Side-chain swaps in a minibinder against KWG Leptospira

The target was the protein annotated as KWG Leptospira from Candidatus Accumulibacter, or possibly one domain of it. Its binding site was a set of strands and adjoining loops, where tryptophans and other nonpolar side chains lay alongside arginines and small polar groups.

Target sequence: MSFFREGMARVWSDGKFGFIDRSGRQVITARFDSAEDFSDGLALVREGEKRKFIDKTGKTVLEASWERVSAFGDGLAAAKDGKLWGYVDKSGKWLIAPRYSYARPFWNGLAAVTDGGRSLWIDRRGTIVWQAQP

The starting minibinder, 63 residues long: MSELEKEMEELKEKFAKLSPEAKEFMEKWLETPEEELDEEFLKHFIQSFKFMLKRLEEQAKKQ

Predicted complex (target, then binder):
Amino acid sequence: MSFFREGMARVWSDGKFGFIDRSGRQVITARFDSAEDFSDGLALVREGEKRKFIDKTGKTVLEASWERVSAFGDGLAAAKDGKLWGYVDKSGKWLIAPRYSYARPFWNGLAAVTDGGRSLWIDRRGTIVWQAQP
Amino acid sequence: MSELEKEMEELKEKFAKLSPEAKEFMEKWLETPEEELDEEFLKHFIQSFKFMLKRLEEQAKKQ
């Protein structure tokens, strides 16, 4: 059994991933080739070659066409477009345009990013609220 | 154990005491395959997480 996140746990059954609730009931049948835990109400899964975010009922909310994408946190996911990372909302719209060399998910209102070798914490607007000292 | 490694372990313990979610956030952050774990990386990590720890502790006291 997997570790529960937001009341859901991944389960491996017959070569595919699905999800169970805390009572052990399979809420989302096993059909994904890969799956990440739920975060901020959505889970990144892969079905065939399609990566997508699903809600807790198993419905597709957003197709994940970016080269790389993180879990959602505080309504945003880090997404890589070319060589740079930015942040998209749950409709796939860039809220922070690609500009960072690396980006981590938002948590507790802030996200850790790297910009030109500098470690930063930013808010949802991309405002730097902290930066590492040399 | 080096001084930086001692500080990192202290931070891990403090995050674990805040909540399971805080502990998990820090652990996932550390598991990201990244640059070499050299002294400069550890210094920036420690600074970064001391900032976040202070913020989280202040939030917990307001509840």
């Amino acid at each position: 059994m997997s570790f529960f996140r937001e009341g859901m746990a991944r389960v491996w059954s017959d070569g595919k991933f699905g999800f169970i609730d805390r009572s052990g009931r399979q809420v989302i049948t096993a059909r994904f080739d890969s799956a990440e835990d739920f975060s901020d109400g959505l889970a990144l899964v892969r079905e065939g070659e399609k990566r997508k975010f699903i809600d807790k009922t198993g419905k597709t909310v957003l197709e994940a066409s970016w080269e790389r994408v993180s879990a959602f946190g505080d309504g945003l996911a880090a997404a890589k477009d070319g060589k740079l990372w930015g942040y998209v909302d749950k409709s796939g719209k860039w809220l922070i345009a690609p500009r960072y060399s690396y980006a981590r998910p938002f948590w507790n209102g802030l996200a850790a990013v790297t910009d030109g070798g500098r470690s930063l914490w930013i808010d949802r607007r991309g405002t730097i609220v902290w930066q590492a000292q040399p | 154990m080096s001084e930086l490694e001692k500080e990192m372990e202290e931070l891990k313990e403090k995050f674990a005491k805040l909540s399971p979610e805080a502990k998990e956030f820090m652990e996932k952050w550390l598991e990201t395959p990244e640059e070499e774990l050299d002294e400069e990386f550890l210094k920036h990590f420690i600074q970064s997480f001391k900032f976040m720890l202070k913020r989280l502790e202040e939030q917990a006291k307001k509840q």

All structures and effects below came from a structural model, so they are plausible predictions that no experiment has checked.

The binder met the target mainly through its second and third helices. From helix 2, Phe25 lay against the target's Trp107 and Trp121, and Trp29 against its Arg104 and Ala112. Helix 3, from His44 to Gln59, ran across the target's Ala132, Trp130, Trp121, Leu110 and Asn108. Each mutant was made from the current lead, meaning the best design up to that point, and compared with it. Every swap was in the binder.

1. The first mutant had lysine in place of Glu34 and arginine in place of Gln59. Predicted binding was reduced. Glu34, in a loop, had rested on the target's Tyr102, while Gln59 on helix 3 had hydrogen-bonded to the target's Asn108. The mutant could not be placed reliably, so its contacts were unknown. Added positive charge may have suited this arginine-bearing site poorly, or the hydrogen bond may have been lost.

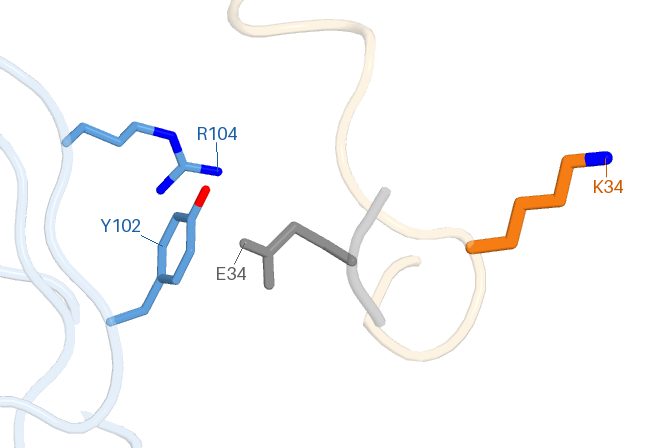
Lysine in place of Glu34, overlaid on the earlier pose near target Tyr102 and Arg104, with the old side chain gray, the new one orange and target residues blue. Dashes in these pictures mark polar contacts in a single prediction; the text goes by what most predictions agree on, which may be fewer bonds.

2. Phenylalanine in place of Glu21, with lysine again in place of Glu34, reduced predicted binding. Glu21 on helix 2 had only grazed the target's Trp107, and no dependable pose showed whether a ring could do more. Sharing Lys34 with the previous mutant cast suspicion on that charge reversal, though it was never tested alone.

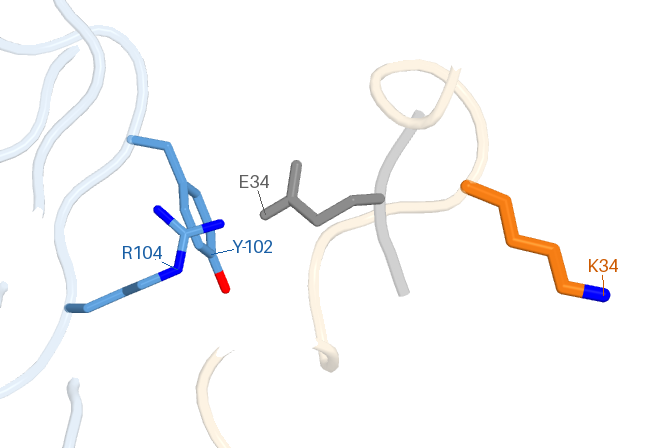
Lysine in place of Glu34, beside target Tyr102 and Arg104.

3. With tyrosine in place of Phe51 and lysine in place of Leu56, predicted binding fell. On helix 3, Phe51 had nestled among the target's Leu110, Trp121, Val129 and Trp130, and Leu56 had leaned on its Trp107. No clear binding mode emerged. Both swaps brought polar groups to greasy surfaces, where shedding their water would probably be costly.

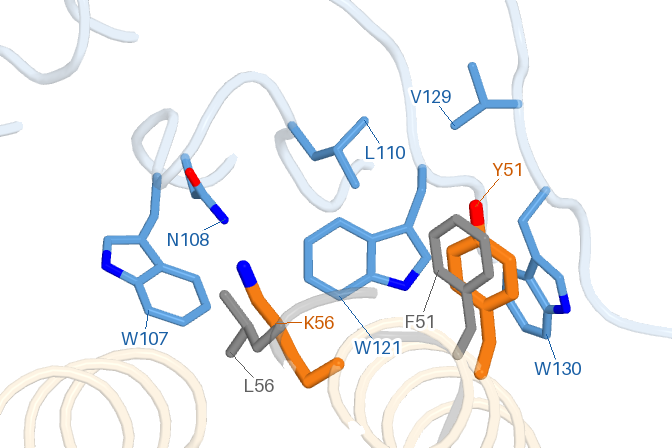
Tyrosine in place of Phe51 and lysine in place of Leu56, with target Trp107, Leu110, Trp121, Val129 and Trp130.

4. Next came tryptophan in place of Glu34 and asparagine in place of Gln47, and predicted binding was greatly reduced. Gln47 on helix 3 had lain along the target's Trp130 and hydrogen-bonded to the backbone of its Gln133. Asparagine is a carbon shorter and may have fallen short, while tryptophan may have crowded the target's Tyr102. Without a trustworthy pose, both ideas remained guesses.

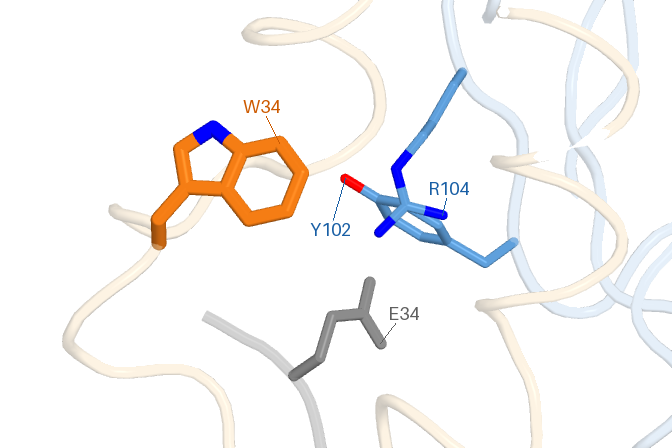
Tryptophan in place of Glu34, superimposed on the earlier pose near target Tyr102 and Arg104.

5. Leucine in place of Phe51 and asparagine in place of Gln59 sharply reduced predicted binding. The complex was left uncertain. Leucine is hydrophobic, but probably could not cover the target's Trp121, Val129 and Trp130 as the broad ring had. The shorter amide at position 59 may also have missed the target's Asn108.

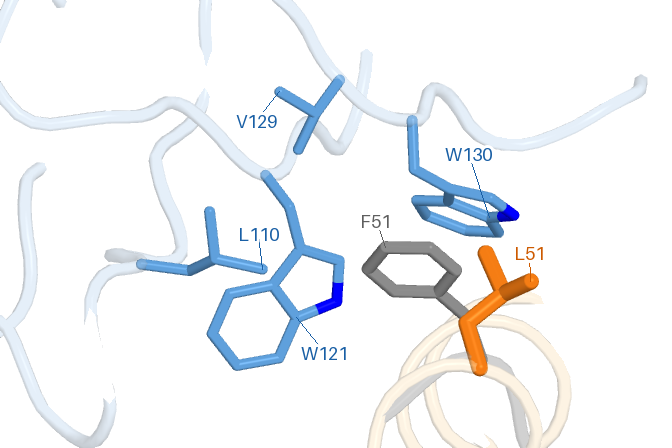
Leucine in place of Phe51, laid onto the earlier pose among target Leu110, Trp121, Val129 and Trp130.

6. This mutant carried aspartate in place of Ser48, leucine in place of Arg55 and glutamine in place of Leu56. Predicted binding dropped steeply. Ser48 on helix 3 had sat against the target's Trp130, hydrogen-bonding to its Trp121 through both backbone and side chain. Arg55 and Leu56 had touched the target's Leu110 and Trp107, respectively. No firm pose resulted, but burying a carboxylate between tryptophans was one plausible cost.

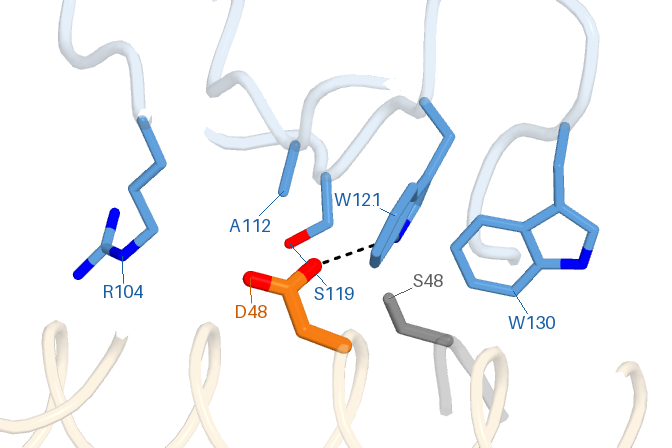
Aspartate in place of Ser48, with target Ala112, Trp121 and Trp130.

7. Lysine in place of Phe25, together with tyrosine in place of Gln47, lowered predicted binding. The mutant's position on the target was unresolved. Lysine removed the ring that had met the target's Trp107 and Trp121, and tyrosine removed the amide that had reached its Gln133 backbone. Either loss could have mattered.

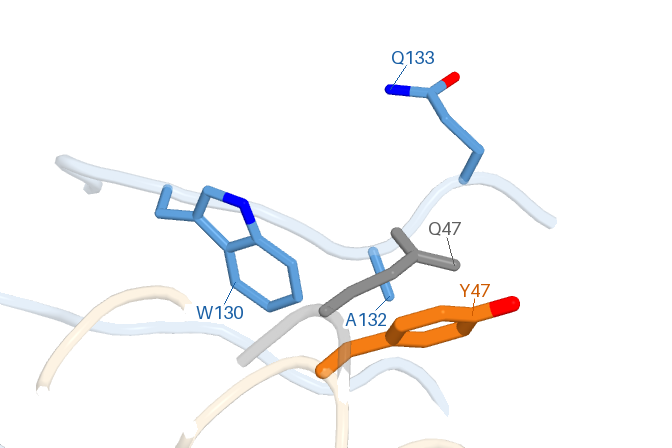
Tyrosine in place of Gln47, near target Trp130, Ala132 and Gln133.

8. With histidine in place of Phe51 and glutamate in place of Arg55, predicted binding was much reduced. The new contacts could not be read with confidence. Histidine kept a ring, but a smaller, more polar one that presumably matched the nonpolar patch less well. Glutamate offered a shorter stalk than arginine to lay across the target's Leu110, and reversed the charge.

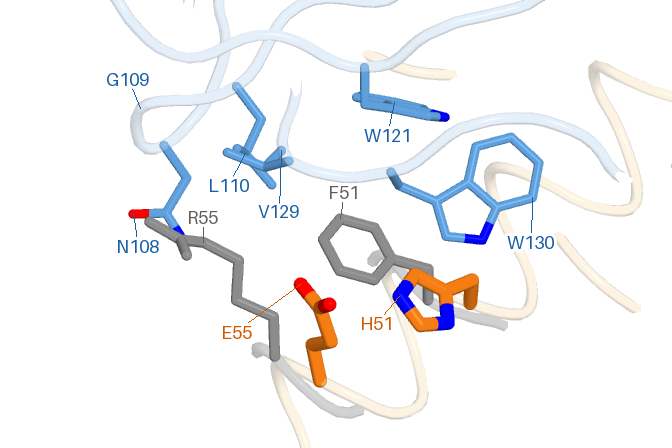
Histidine in place of Phe51 and glutamate in place of Arg55, with target Asn108, Leu110, Trp121 and Trp130.

9. Methionine went in place of Phe25 and glycine in place of Phe51, which reduced predicted binding. No convincing pose was found. Both rings that had met the target's Trp121 were gone, and glycine also tends to loosen a helix. The starting design was still the current lead.

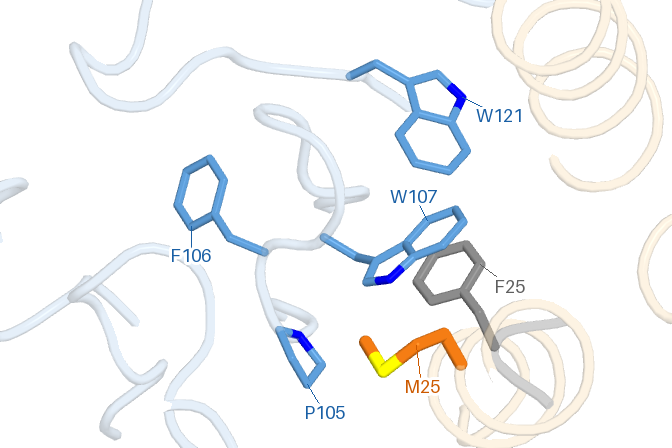
Methionine in place of Phe25, beside target Trp107 and Trp121.

10. Tyrosine in place of Phe25 and glutamate in place of Thr32 improved predicted binding. Tyr25 kept the ring contacts with the target's Trp107 and Trp121 and added a hydrogen bond to its Pro105 backbone. Glu32, in a loop, only brushed the target's Tyr102, as threonine had. Elsewhere, binder Met52 gained contact with target Trp107, and binder Lys28 no longer sat near the like charge of target Arg5. The credit could not be divided, and both swaps were carried into the current lead.

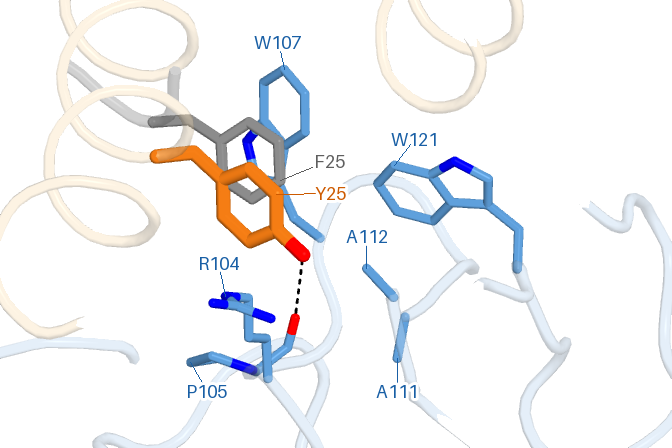
Tyrosine in place of Phe25, with target Pro105, Trp107 and Trp121.

11. The next mutant had aspartate in place of both Phe15 and Ser48, plus glycine in place of Met52. Predicted binding was heavily reduced. Met52 on helix 3 had spanned the target's Trp107, Leu110 and Trp121, which glycine has no side chain to do, and Asp48 again brought charge to a position facing tryptophans. Phe15 on helix 1 had scarcely reached the target, so its swap may have acted through the binder's fold. No reliable complex was available to tell.

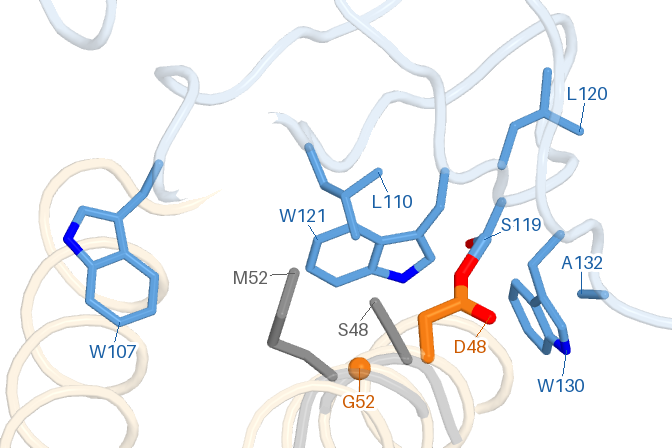
Aspartate in place of Ser48 and glycine in place of Met52, with target Trp107, Leu110, Trp121 and Trp130.

12. Tryptophan in place of Phe41, isoleucine in place of Ser48 and aspartate in place of Leu56 cut predicted binding severely. Phe41 on helix 3 had made no lasting target contact, whereas Leu56 had rested on the target's Trp107 and Asn108. The mutant had no settled pose. Branched isoleucine may have been too bulky so close to the target's Trp121, and aspartate was probably a poor substitute for leucine's nonpolar surface.

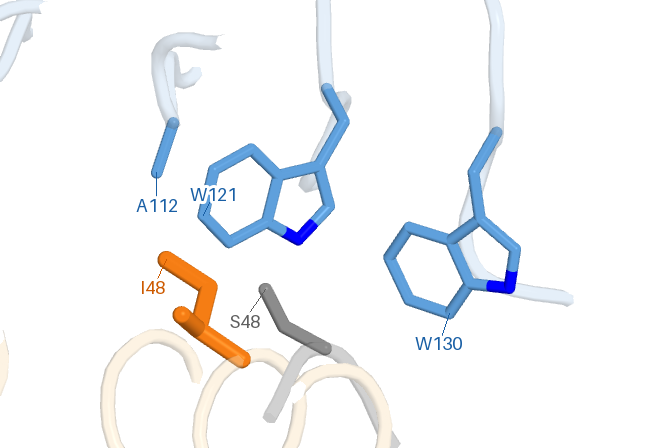
Isoleucine in place of Ser48, near target Ala112, Trp121 and Trp130.

13. With methionine in place of Phe15, aspartate in place of Trp29 and tyrosine in place of His44, predicted binding was greatly reduced. Trp29 had covered the target's Arg104, Ala112 and Trp121, with a backbone hydrogen bond to that arginine. Asp29 kept only Arg104 as a partner, forming a salt bridge. Tyr44 touched the target's Ala132 and Pro134, where histidine had touched Ser119 and Ala132, and Met15 made no steady contact. Binder Tyr25 also lost target Trp121, and binder Met52 lost target Trp107. The salt bridge apparently could not repay so much lost packing.

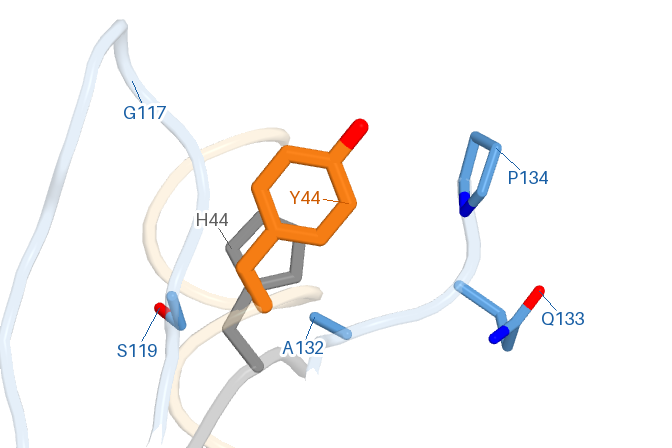
Tyrosine in place of His44, with target Ser119, Ala132 and Pro134.

14. Lysine in place of Glu35 and alanine in place of Ser48 left predicted binding essentially unchanged. Loop position 35 had no steady target contact with either side chain. Ala48 gave up the hydroxyl's hydrogen bond but kept the backbone one to the target's Trp121, and fitted against both that ring and Trp130, suggesting the hydroxyl was dispensable. Binder Glu32 took over from Glu34 on the target's Tyr102 and formed a salt bridge with its Arg104. This mutant was not carried forward.

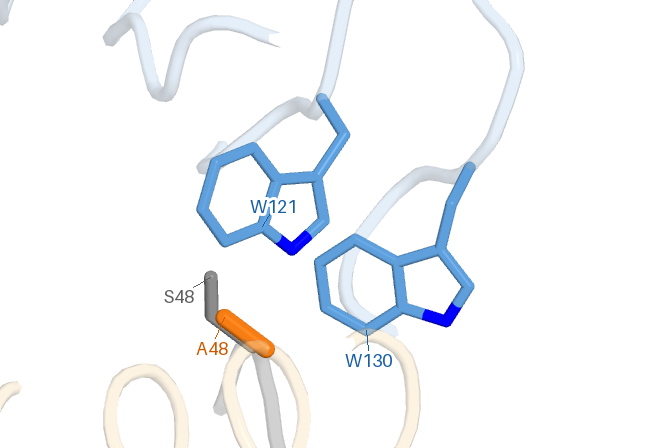
Alanine in place of Ser48, beside target Trp121 and Trp130.

15. Glutamine in place of His44 was paired with alanine in place of Ser48, and predicted binding improved. Gln44 kept histidine's contacts with the target's Ser119 and Ala132, and added hydrogen bonds to the Ser119 side chain and the backbone of Gly117 and Ser119. A flexible amide suits such polar groups because it can both donate and accept. Ala48 behaved as in the previous mutant, which pointed toward Gln44 without isolating it. Binder Tyr25 lost its bond to target Pro105. Both swaps joined the current lead.

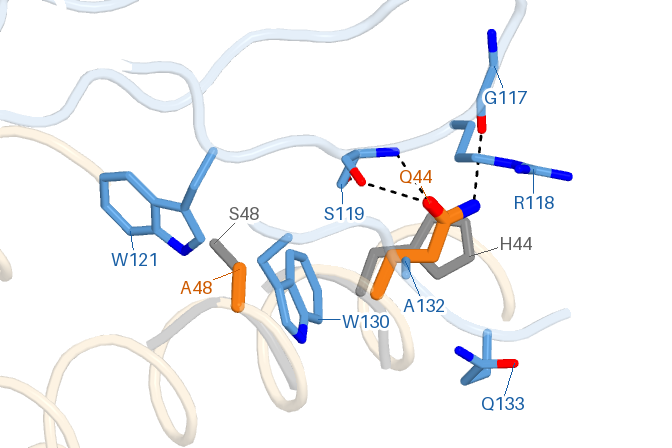
Glutamine in place of His44 and alanine in place of Ser48, with target Gly117, Ser119, Trp121, Trp130 and Ala132.

16. This mutant had lysine in place of Glu5, phenylalanine in place of Tyr25 and lysine in place of Phe41. Predicted binding was greatly improved, though the contacts did not explain why. Lys5 on helix 1 made no steady target contact, and Lys41 only skimmed the target's Thr114, Gly117 and Ser119. Phe25 met the target's Trp107 and Trp121 just as tyrosine had, and binder Glu24 stopped packing against target Arg5. The tyrosine hydroxyl, already without its target partner, may have been better removed, or the lysines may have suited the binder's surface. The current lead took all three swaps.

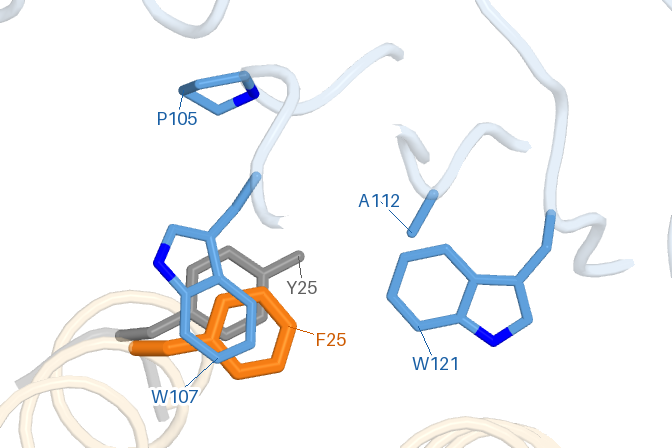
Phenylalanine in place of Tyr25, with target Pro105, Trp107, Ala112 and Trp121.

17. Aspartate in place of Phe25, isoleucine in place of Glu32 and methionine in place of Phe51 reduced predicted binding by a wide margin. No credible pose remained. Glu32 had been at the fringe of the target's Tyr102 and Arg104, so losing both rings from the tryptophan patch, one of them to a charge, seemed the likelier cause.

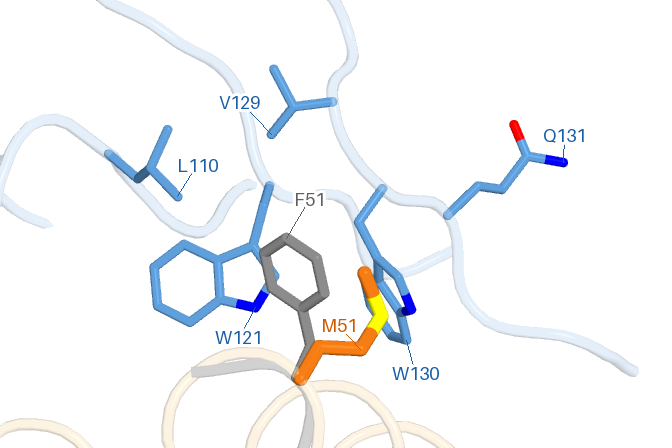
Methionine in place of Phe51, overlaid on the earlier pose among target Leu110, Trp121, Val129 and Trp130.

The best design overall was mutant 16, with predicted binding greatly improved over the start and a confidently modelled interface. It carried Lys5, Glu32, Lys41, Gln44 and Ala48, with position 25 back at phenylalanine.

Final sequence: MSELKKEMEELKEKFAKLSPEAKEFMEKWLEEPEEELDEEKLKQFIQAFKFMLKRLEEQAKKQ

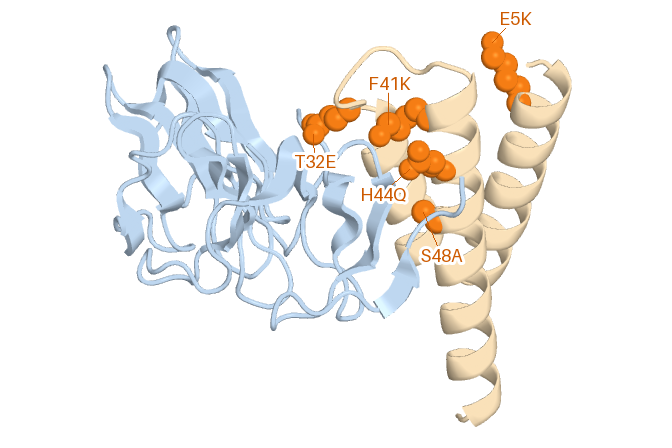
The whole final complex, with the target pale blue, the binder pale orange and side chains that differ from the start as orange spheres.

The predictions favored a binder that covered the target's Trp107, Trp121 and Trp130 with a nonpolar face. That meant phenylalanine or tyrosine at binder position 25, tryptophan at 29, phenylalanine at 51, methionine at 52 and leucine at 56. Position 48 suited a small residue, alanine or serine, whose backbone could bond to the target's Trp121. Around this core, long polar side chains were favored: binder Gln44 reached target Gly117 and Ser119, Gln47 reached the target's Gln133 backbone, Arg55 and Gln59 reached target Asn108, and Glu24 paired with target Arg5. Lysines at binder positions 5 and 41 accompanied the largest gain, for unclear reasons.

The predictions went against mutants that replaced Phe51, put charge at binder positions 25, 29, 48 or 56, added bulk at 48, shortened Gln47 or Gln59, or put lysine or tryptophan at 34. Since swaps always came in groups, these are patterns across mutants, and are less certain for any single residue.